Side-chain swaps in an antibody Fv modelled against a Roseovarius indicus protein

The starting design was a 223-residue antibody Fv directed at a carboxymuconolactone decarboxylase family protein from Roseovarius indicus.

Target sequence: MSEKHDAGMAVRRRVLGEAHVDRAEAAKTPLDAPFQEMITEGAWGTVWASDAISLRERSMLTLALLAATGNFEEIPMHIRATARTGASARDVAEAFQHVAV

Starting design: VH: QVQLQQSRAELARPGASVKMSCKASGYSFLKYDMQWVKQRPGQALEWIGYILAFNQQSKNNQKFKDKATLTADKSSSTAYMQLSSLTSDDSAVYYCARWSSKQSYWGQGTTLTVSS VL: DIVLTQSPAILSVTPGDSVSLSCRASQSVEEDLHWYQQRSHESPRLLITYANTLASGIPSRFSGNGSGTDFTLNINSVETEDFGMYFCQQDFTEVETFGGGTKLEIK

Here is the predicted structure of the unmutated complex.
């Protein structure tokens, strides 16, 4: 596995939790595995693995983007992740106010 | 098989610093964070913090913010913890650990004794 | 920080007894509560993860239940190798915490 893949997995486990990641990995099929690898390296291994902004700030941005693009099915997972990234309920509310404007 | 091999016991004087190590093998070191835990004799476990080896990102319990510094060396698959300004309250066994959803892996522990 | 309060502090039993150990969280940790066994002079060993899931290689006489703030570890028919310390741990929040422990000792 590539270094970017491994870094992506480490951050993903930190943000989403061990059980979530293990369930997702166990549920992979030959059909969706290439896509899951792109997400692991691209989203997690490139974007989330960067320390340019905090995990808290990344959670706020992610929730705003999910809401703005209509990807409502992923919002609950990322709301739960805020307990691990440190984004408060107020932080989430502030992020969604940005979407409303 | 996953192994976490910790450095040997340390004896230190108050005010000194020590640096202990945790060498990981049997898995991709970059793929998981490394956790550190303190246990004073007869006491509960205390979570110190974690380190991500890929980018050296770490987070400590506030109690240990100025006490423990976590680092990692990707090339040797080794995590380090430096404890500074030692006092007798720092005398404890220190563990490194790696979690997963159905298994945990712990080092054998490094005993630190701080005495004058 | 989330405080985990374990009770009782000491539990004295005879092999063959069935026991329950309690862990209470100061605020909800959902199901992110894990149980460890620690024998004298050894590293901790994971018994139960996510409140009720048996860890790899752990005998089925161990079980867990609970969610939110109140959690229980059950040991059905205690065996001589089960004596030692038991800790709960939460990793729901960024700062993780452990309970104070319950010592299971022979009566």
């Amino acid at each position: 596995m590539s270094e970017k893949h491994d870094a992506g997995m480490a951050v993903r486990r930190r943000v989403l939790g061990e059980a979530h990641v293990d369930r997702a990995e166990a549920a992979k099929t030959p059909l969706d595995a290439p896509f899951q690898e792109m997400i692991t390296e691209g989203a997690w291994g490139t974007v989330w693995a960067s320390d340019a902004i905090s995990l808290r700030e990344r959670s706020m941005l992610t929730l705003a983007l999910l809401a703005a693009t209509g990807n409502f099915e992923e919002i609950p997972m990322h709301i739960r992740a805020t307990a691990r990234t440190g984004a408060s309920a107020r932080d989430v509310a502030e992020a969604f106010q940005h979407v409303a404007v | 098989q996953v192994q976490l091999q910790q450095s040997r016991a340390e004896l230190a004087r108050p005010g000194a610093s020590v640096k202990m190590s945790c060498k990981a093998s049997g898995y991709s070191f970059l793929k998981y964070d490394m956790q550190w835990v303190k246990q004073r004799p007869g006491q509960a476990l205390e979570w110190i913090g974690y380190i991500l080896a890929f980018n050296q990102q770490s987070k400590n319990n506030q109690k240990f913010k100025d006490k423990a510094t976590l680092t990692a060396d990707k090339s040797s698959s080794t995590a380090y913890m430096q404890l500074s300004s030692l006092t007798s309250d720092d005398s404890a066994v220190y563990y490194c650990a790696r979690w997963s959803s159905k298994q945990s892996y712990w080092g054998q522990g490094t005993t630190l004794t701080v005495s004058s | 920080d989330i405080v985990l309060t374990q009770s009782p502090a000491i539990l004295s039993v005879t092999p063959g007894d069935s026991v329950s150990l309690s862990c209470r969280a100061s605020q909800s940790v959902e199901e992110d509560l894990h149980w460890y066994q620690q024998r004298s002079h050894e590293s901790p060993r994971l018994l139960i993860t996510y409140a009720n899931t048996l860890a790899s290689g752990i005998p089925s006489r161990f079980s867990g239940n609970g969610s939110g703030t109140d959690f229980t570890l059950n040991i059905n028919s205690v065996e001589t190798e089960d004596f030692g310390m038991y800790f709960c741990q939460q990793d729901f929040t960024e700062v993780e915490t452990f309970g104070g422990g319950t010592k299971l000792e022979i009566k």

Residues are numbered sequentially along each chain, not by an antibody scheme. All structures and effects reported here were computed by a predictive model, not measured.

The Fv sat on a mostly helical surface. Heavy-chain CDR-H1 and CDR-H2 lay along the target from E3 to R14, with CDR-H2 also reaching target A49, while CDR-H3 met target E18, A19 and D22. The light chain touched target A19, R80, A83 and R84. The chains converged on target R14, which formed salt bridges with heavy-chain D33 and light-chain E96 and rested against heavy-chain Y50.

1. The first design combined heavy-chain K31->R and N55->S with light-chain V95->T. K31 had touched target D6, M9 and A10, N55 had hydrogen-bonded to the target A49 backbone, and V95 had no lasting contact. Versus the starting design, this variant was predicted to be the stronger binder, and it became the running best. R31 kept the old contacts, S55 rested against target A49, and T95 stayed clear. Heavy-chain L52 gained target V11, and heavy-chain Q57 formed hydrogen bonds to the backbone of target W48 and S50. The smaller serine may have let CDR-H2 settle closer, although no swap was isolated.

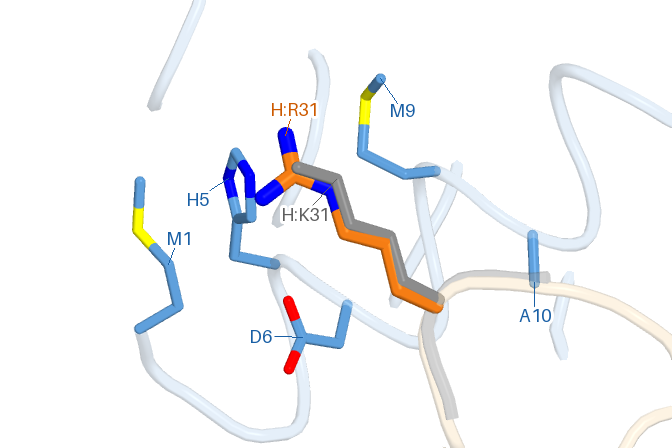
Heavy-chain K31->R, with the old side chain in gray, the new one in orange, and target residues including D6, M9 and A10 in blue. Dashes in these pictures mark polar contacts in a single prediction; the text goes by what most predictions agree on, which may be fewer bonds.

2. Heavy-chain Q35->K and Q57->Y came with light-chain F92->M. Q35 had grazed target R14, Q57 had bonded to the backbone of target W48 and S50, and F92 had leaned on target A83. Together the swaps were expected to weaken the complex greatly, and they were dropped. K35 put a positive charge near target R14, Y57 traded its hydrogen bonds for contact with target L55, and M92 made only glancing contact. Charge repulsion and lost backbone bonds were both plausible causes.

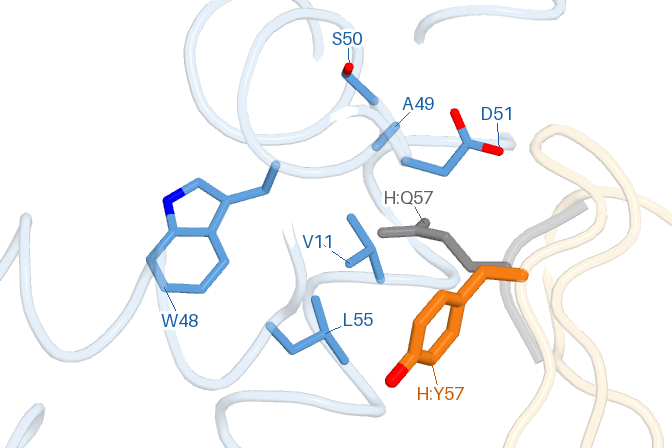
Heavy-chain Q57->Y beside target W48, A49, S50, D51 and L55.

3. This design carried heavy-chain F54->H and light-chain T93->S and E94->I. F54 had covered target E3 and A7, T93 had skimmed target A83 and R84, and E94 had bonded backbone to backbone with A83 while resting on R84. The variant was predicted to be a much worse binder than the running best and was set aside. H54 and I94 kept the main contacts, though a few loosened elsewhere, including heavy-chain S55 on target A49. The contacts did not explain so large a drop.

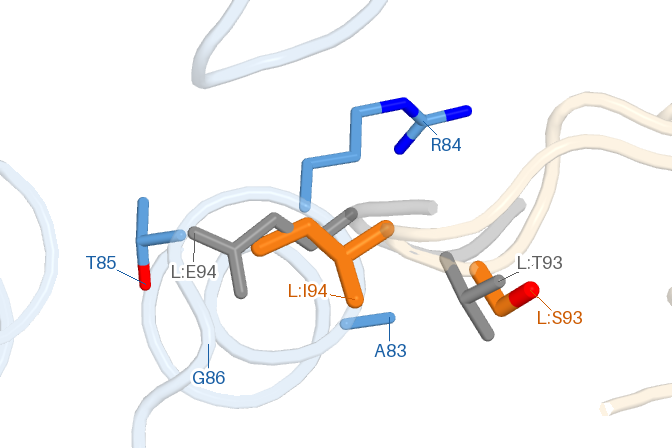
Light-chain E94->I and T93->S beside target A83, R84, T85 and G86.

4. Light-chain D32->E lengthened a residue that had formed salt bridges with target R80 and R84. After this swap the Fv was predicted to bind about as before, so D32 stayed. E32 bridged only to R84, suggesting that the link to R80 mattered little.

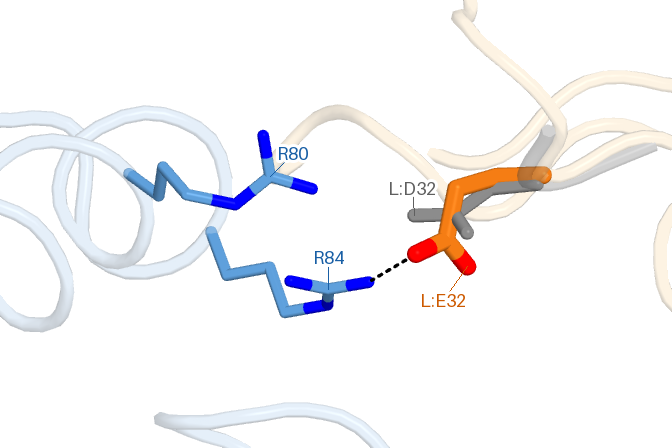
Light-chain D32->E with target R80 and R84.

5. Heavy-chain D33->E lengthened a salt-bridge partner of target R14. In the prediction, the variant performed better than the running best and replaced it. E33 kept the bridge, while light-chain D32 lost its link to target R80. No new contact accounted for the gain, but the extra methylene may have let the carboxylate meet the arginine with less strain.

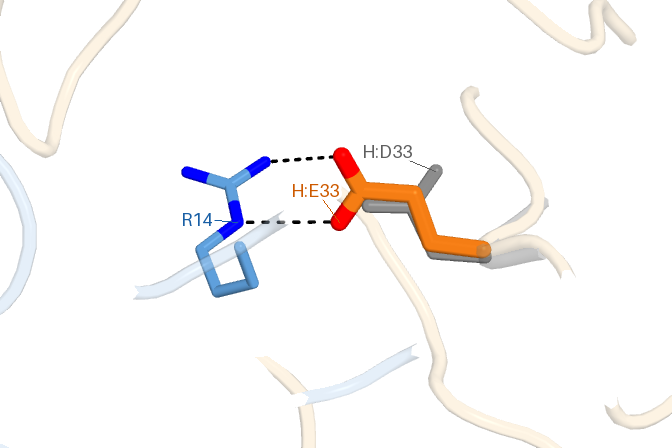
Heavy-chain D33->E with target R14.

6. Heavy-chain Y32->Q and S55->T were joined by light-chain E94->D. Y32 had lain against target R13, S55 against target A49, and E94 against target A83 and R84. Relative to the running best, the swaps seemed to strongly disfavor the modelled complex, and none was kept. The Fv could not be placed reliably, so new contacts could not be read and the cause remained open.

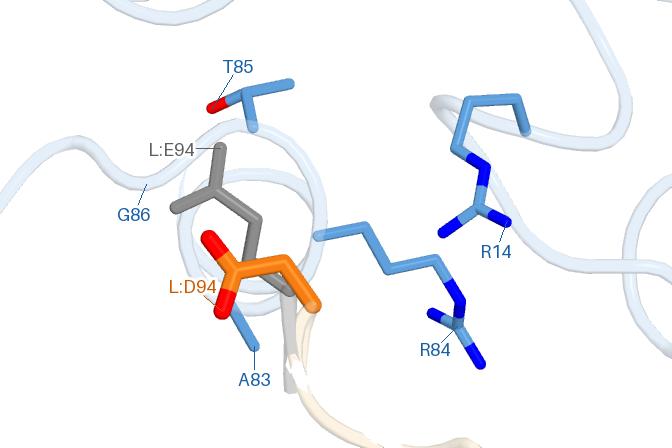
Light-chain E94->D near target R14, A83, R84 and G86.

7. Heavy-chain S55->K accompanied light-chain Y50->H and D91->Y. S55 had touched target A49, Y50 had hydrogen-bonded to the backbone of target E18 and A19, and D91 had made a backbone bond to target R84. Versus the running best, this variant was predicted to be much the weaker binder, and it was discarded. K55 shifted to target D51, H50 and Y91 lost those hydrogen bonds, and heavy-chain Q57 let go of target W48. Histidine may have lacked tyrosine's reach, and lysine may have crowded CDR-H2.

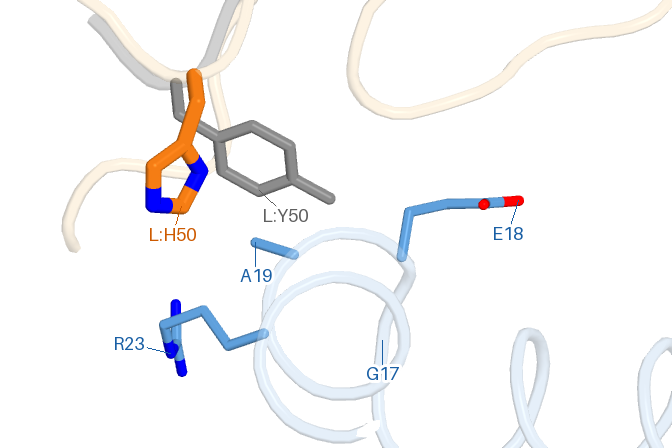
Light-chain Y50->H beside target G17, E18, A19 and R23.

8. Light-chain D32->E was repeated with heavy-chain E33 now present and D32 bridging only to target R84. The swap was expected to leave the complex about as stable and was not retained. E32 reached both target R80 and R84, again implying that a bridge to R80 added little.

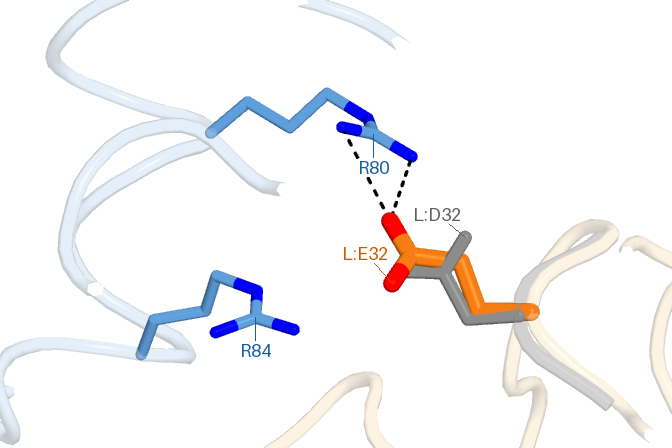
Light-chain D32->E alongside target R80 and R84.

9. This design made heavy-chain swaps Y32->Q, Q35->D, S55->V and W99->Y. Y32 and S55 had rested on target R13 and A49, while Q35 and W99 had brushed target R14 and E18. It was predicted to be a far worse binder than the running best and was dropped. No dependable binding geometry emerged. As in design 6, Y32->Q came with a branched residue at position 55, so either could have been responsible.

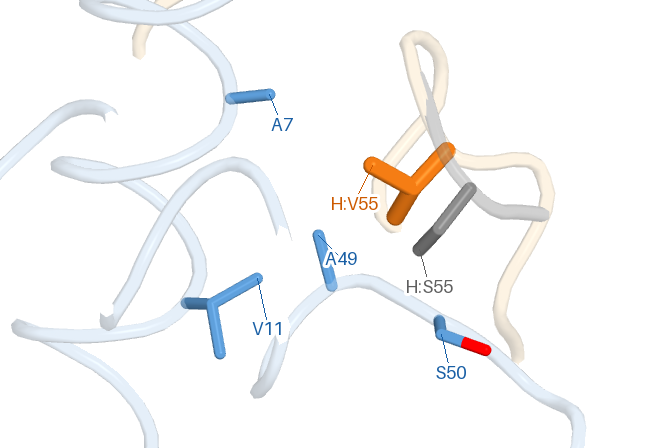
Heavy-chain S55->V near target A7, V11, A49 and S50.

10. Heavy-chain A53->P, W99->H and S100->T were combined with light-chain D91->T. A53 had no lasting contact, W99 and S100 had grazed target E18, and D91 had made its backbone bond to target R84. The variant was computed to perform better than the running best, and all its swaps were carried forward. The new residues touched the target lightly at most, but heavy-chain S101 gained packing and a backbone hydrogen bond with target D22, and heavy-chain F54 regained target E3. The benefit may have come indirectly through loop shape, and it could not be assigned to one swap.

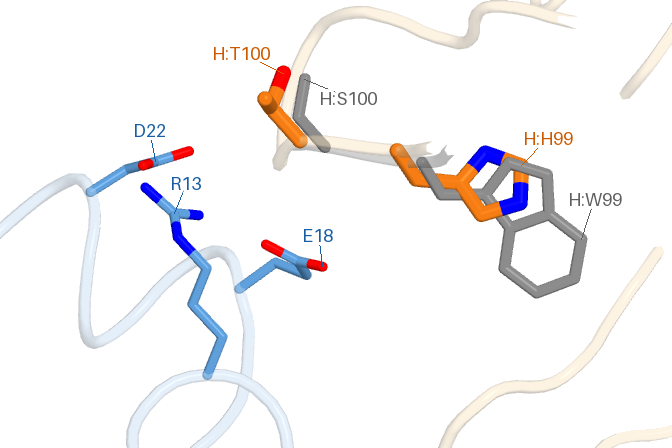
Heavy-chain S100->T and W99->H with target R13, E18 and D22.

11. Heavy-chain R31->Y and Y32->N came with light-chain D32->N and E96->S. The heavy-chain pair had touched target D6, M9, A10 and R13, and the light-chain acids had bridged to target R84 and R14. Relative to the running best, these swaps seemed to sharply disfavor the predicted complex and were discarded. Y31 moved toward target E3 and A7, heavy-chain N32 lost contact, and both bridges vanished. Loosening CDR-H1 while removing partners of both arginines was a plausible cause.

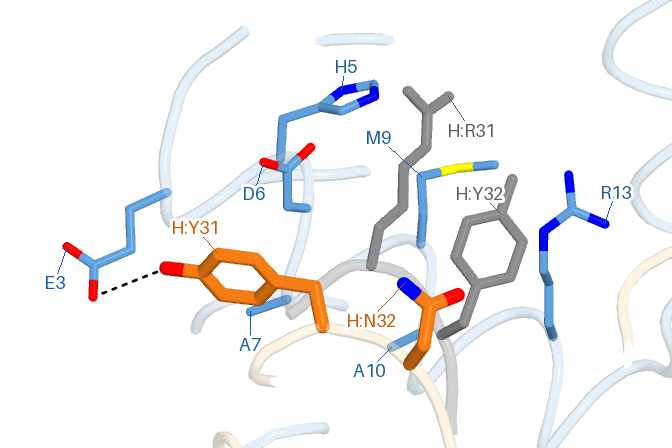
Heavy-chain R31->Y and Y32->N beside target E3, D6, A7, M9, A10 and R13.

12. Light-chain E94->V replaced a residue that had made backbone hydrogen bonds with target R14 and A83 and touched target R84 and G86. After this swap the Fv was predicted to bind more loosely, so E94 stayed. V94 held target A83 and R84 and gained T85, but lost R14 and G86. Glutamate's combination of length and charge may suit this arginine-flanked spot, consistent with the designs containing isoleucine or aspartate here.

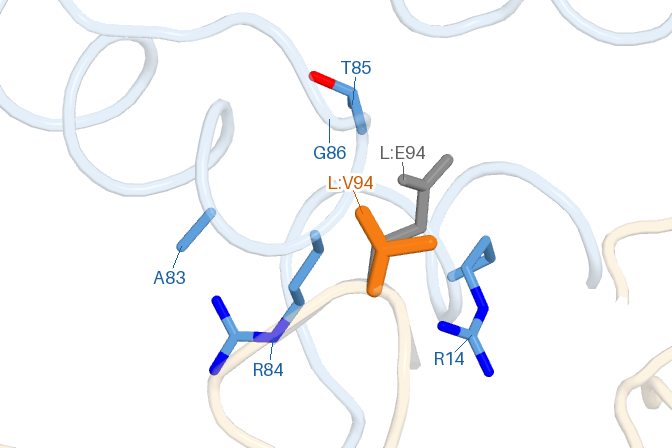
Light-chain E94->V with target R14, A83, R84, T85 and G86.

13. Light-chain T93->N altered a residue that had only skimmed target R14, A83 and R84. Versus the running best, the variant was predicted to be an equally good binder, and T93 remained. N93 settled against target A83 and heavy-chain R31 bonded to target H5, while light-chain E94 lost its backbone bond to target R14. These changes were apparently minor or offsetting.

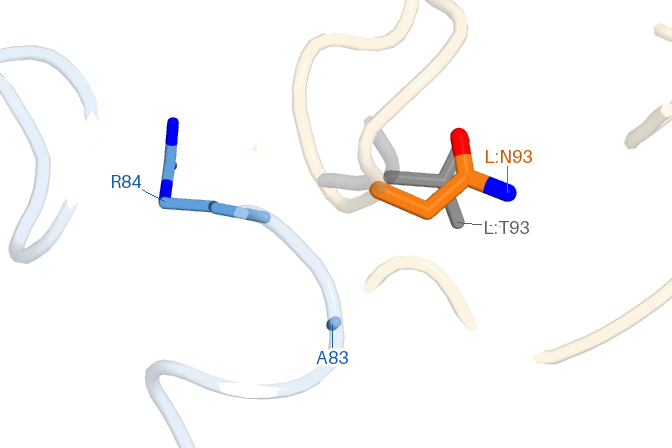
Light-chain T93->N beside target A83 and R84.

14. Heavy-chain L30->I, R31->L, S55->A and S101->D were made together. L30 and R31 had lined target E3, D6, M9 and A10, S55 had touched target A49, and S101 had hydrogen-bonded to target D22 beside E18. The swaps were expected to weaken the complex severely and were dropped. The Fv had no trustworthy placement. An aspartate facing two target acids could have been repelled, although the other swaps may have contributed.

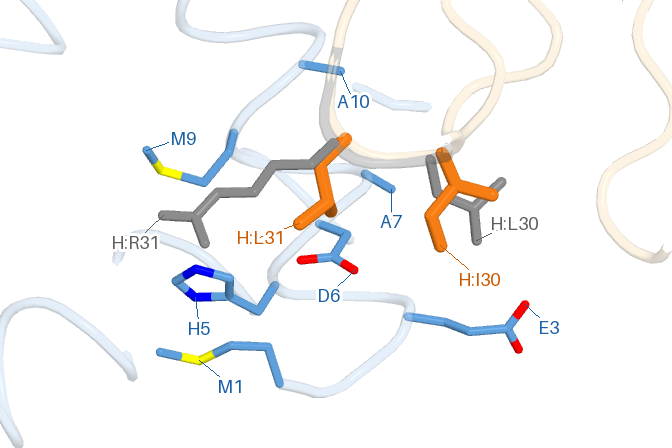
Heavy-chain R31->L and L30->I, laid onto the earlier design's pose, near target E3, D6, M9 and A10.

15. Light-chain T93->F put an aromatic ring where threonine had brushed target R14, A83 and R84. The variant was predicted to be as good a binder as the running best, which was retained. F93 leaned on target A83, and light-chain E94 again lost its backbone bond to target R14. Position 93 appeared tolerant, and the loss of that bond alone probably did not explain design 12.

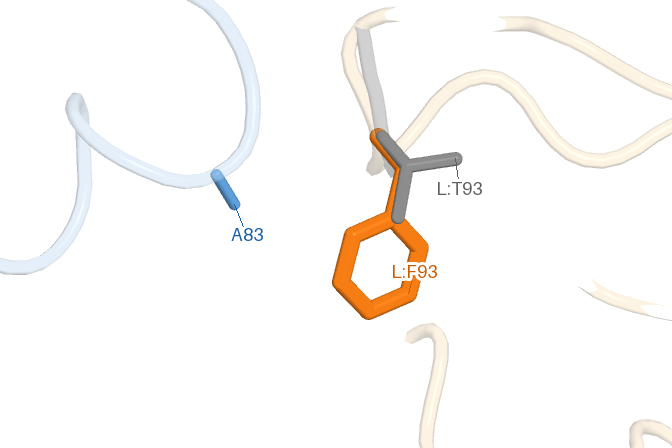
Light-chain T93->F with target A83.

16. Heavy-chain Q35->D, Q57->V and S101->F accompanied light-chain E94->N. Q35 had grazed target R14, while hydrogen bonds had linked Q57 to target W48 and S50, S101 to target D22, and E94 to target R14 and A83. In the model, the variant performed far worse than the running best and was set aside. D35 still only grazed the target, N94 lost target R14 and G86, and V57 and F101 kept some packing but no hydrogen bonds. Nonpolar side chains probably suited these polar sites poorly, though neither was tested alone.

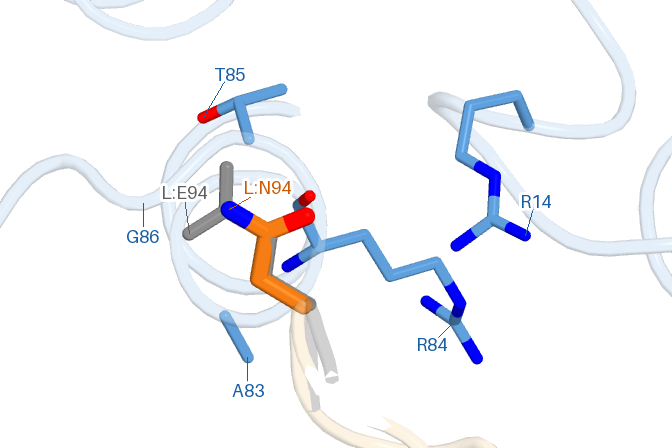
Light-chain E94->N near target R14, A83, R84 and G86.

17. Heavy-chain Y50->N removed a ring that had lain against target R14. Relative to the running best, the swap seemed to disfavor the modelled complex, and Y50 was kept. N50 made a backbone hydrogen bond to R14, and heavy-chain E33, L52 and K59 closed around that arginine. However, heavy-chain S55 left target A49, and heavy-chain Q57 lost its bonds to target W48 and S50. The ring may have both supported the arginine and held CDR-H2 in register.

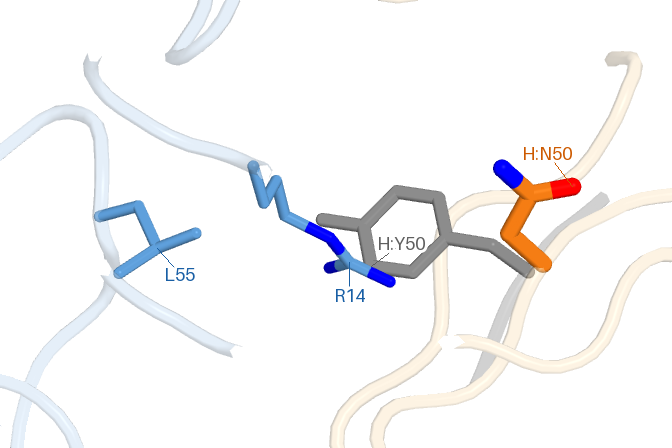
Heavy-chain Y50->N with target R14 and L55.

18. Light-chain E96->F replaced an acid that had formed a salt bridge with target R14. After this swap the Fv was expected to bind about as before, and E96 stayed. F96 lay against target R14 and R84. Aromatic rings pair well with arginine, so this packing may have compensated for the lost bridge, which the serine in design 11 could not do.

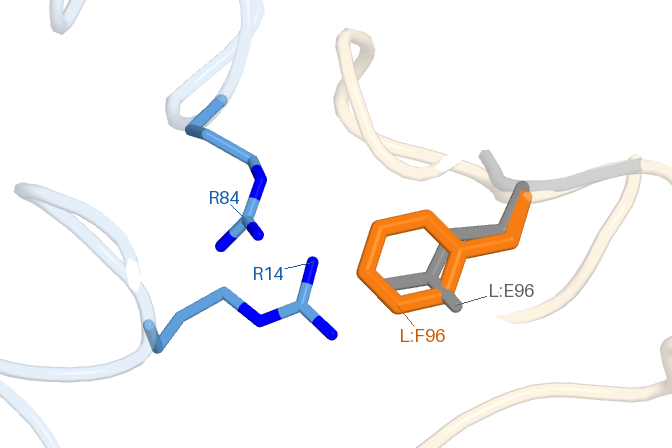
Light-chain E96->F beside target R14 and R84.

The best design overall was design 10, predicted to bind far better than the start and modelled with a confident interface. It carried heavy-chain K31->R, D33->E, A53->P, N55->S, W99->H and S100->T, with light-chain D91->T and V95->T.

Final design: VH: QVQLQQSRAELARPGASVKMSCKASGYSFLRYEMQWVKQRPGQALEWIGYILPFSQQSKNNQKFKDKATLTADKSSSTAYMQLSSLTSDDSAVYYCARHTSKQSYWGQGTTLTVSS VL: DIVLTQSPAILSVTPGDSVSLSCRASQSVEEDLHWYQQRSHESPRLLITYANTLASGIPSRFSGNGSGTDFTLNINSVETEDFGMYFCQQTFTETETFGGGTKLEIK

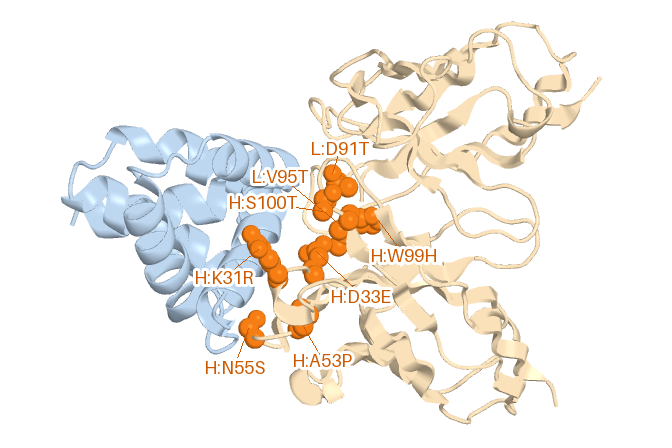
The whole final complex, with the target in pale blue, the Fv in pale orange, and side chains that differ from the start as orange spheres.

For this target, the predictions favor a binder that holds target R14 with an acid and a ring: glutamate rather than aspartate at heavy-chain 33, and tyrosine at heavy-chain 50. They also favor glutamate at light-chain 94, beside target A83 and R84. Each of these preferences rests on a single swap. Combined swaps point less firmly to glutamine at heavy-chain 57 for the backbone of target W48 and S50, serine at heavy-chain 55 against target A49, and a small hydrogen-bond donor at heavy-chain 101 for target D22. They likewise support keeping heavy-chain R31 and Y32 along the target's first helix and light-chain Y50 on target A19.

There is latitude in the light chain, where position 32 accepted either acid, 93 accepted asparagine or phenylalanine, and 96 accepted a ring in place of its charge. An added bridge to target R80 brought no predicted gain. The predictions lean against placing positive charge near target R14 or more negative charge against target E18 and D22, putting long or branched residues at heavy-chain 55, and giving up the hydrogen bonds of heavy-chain Q57 and S101.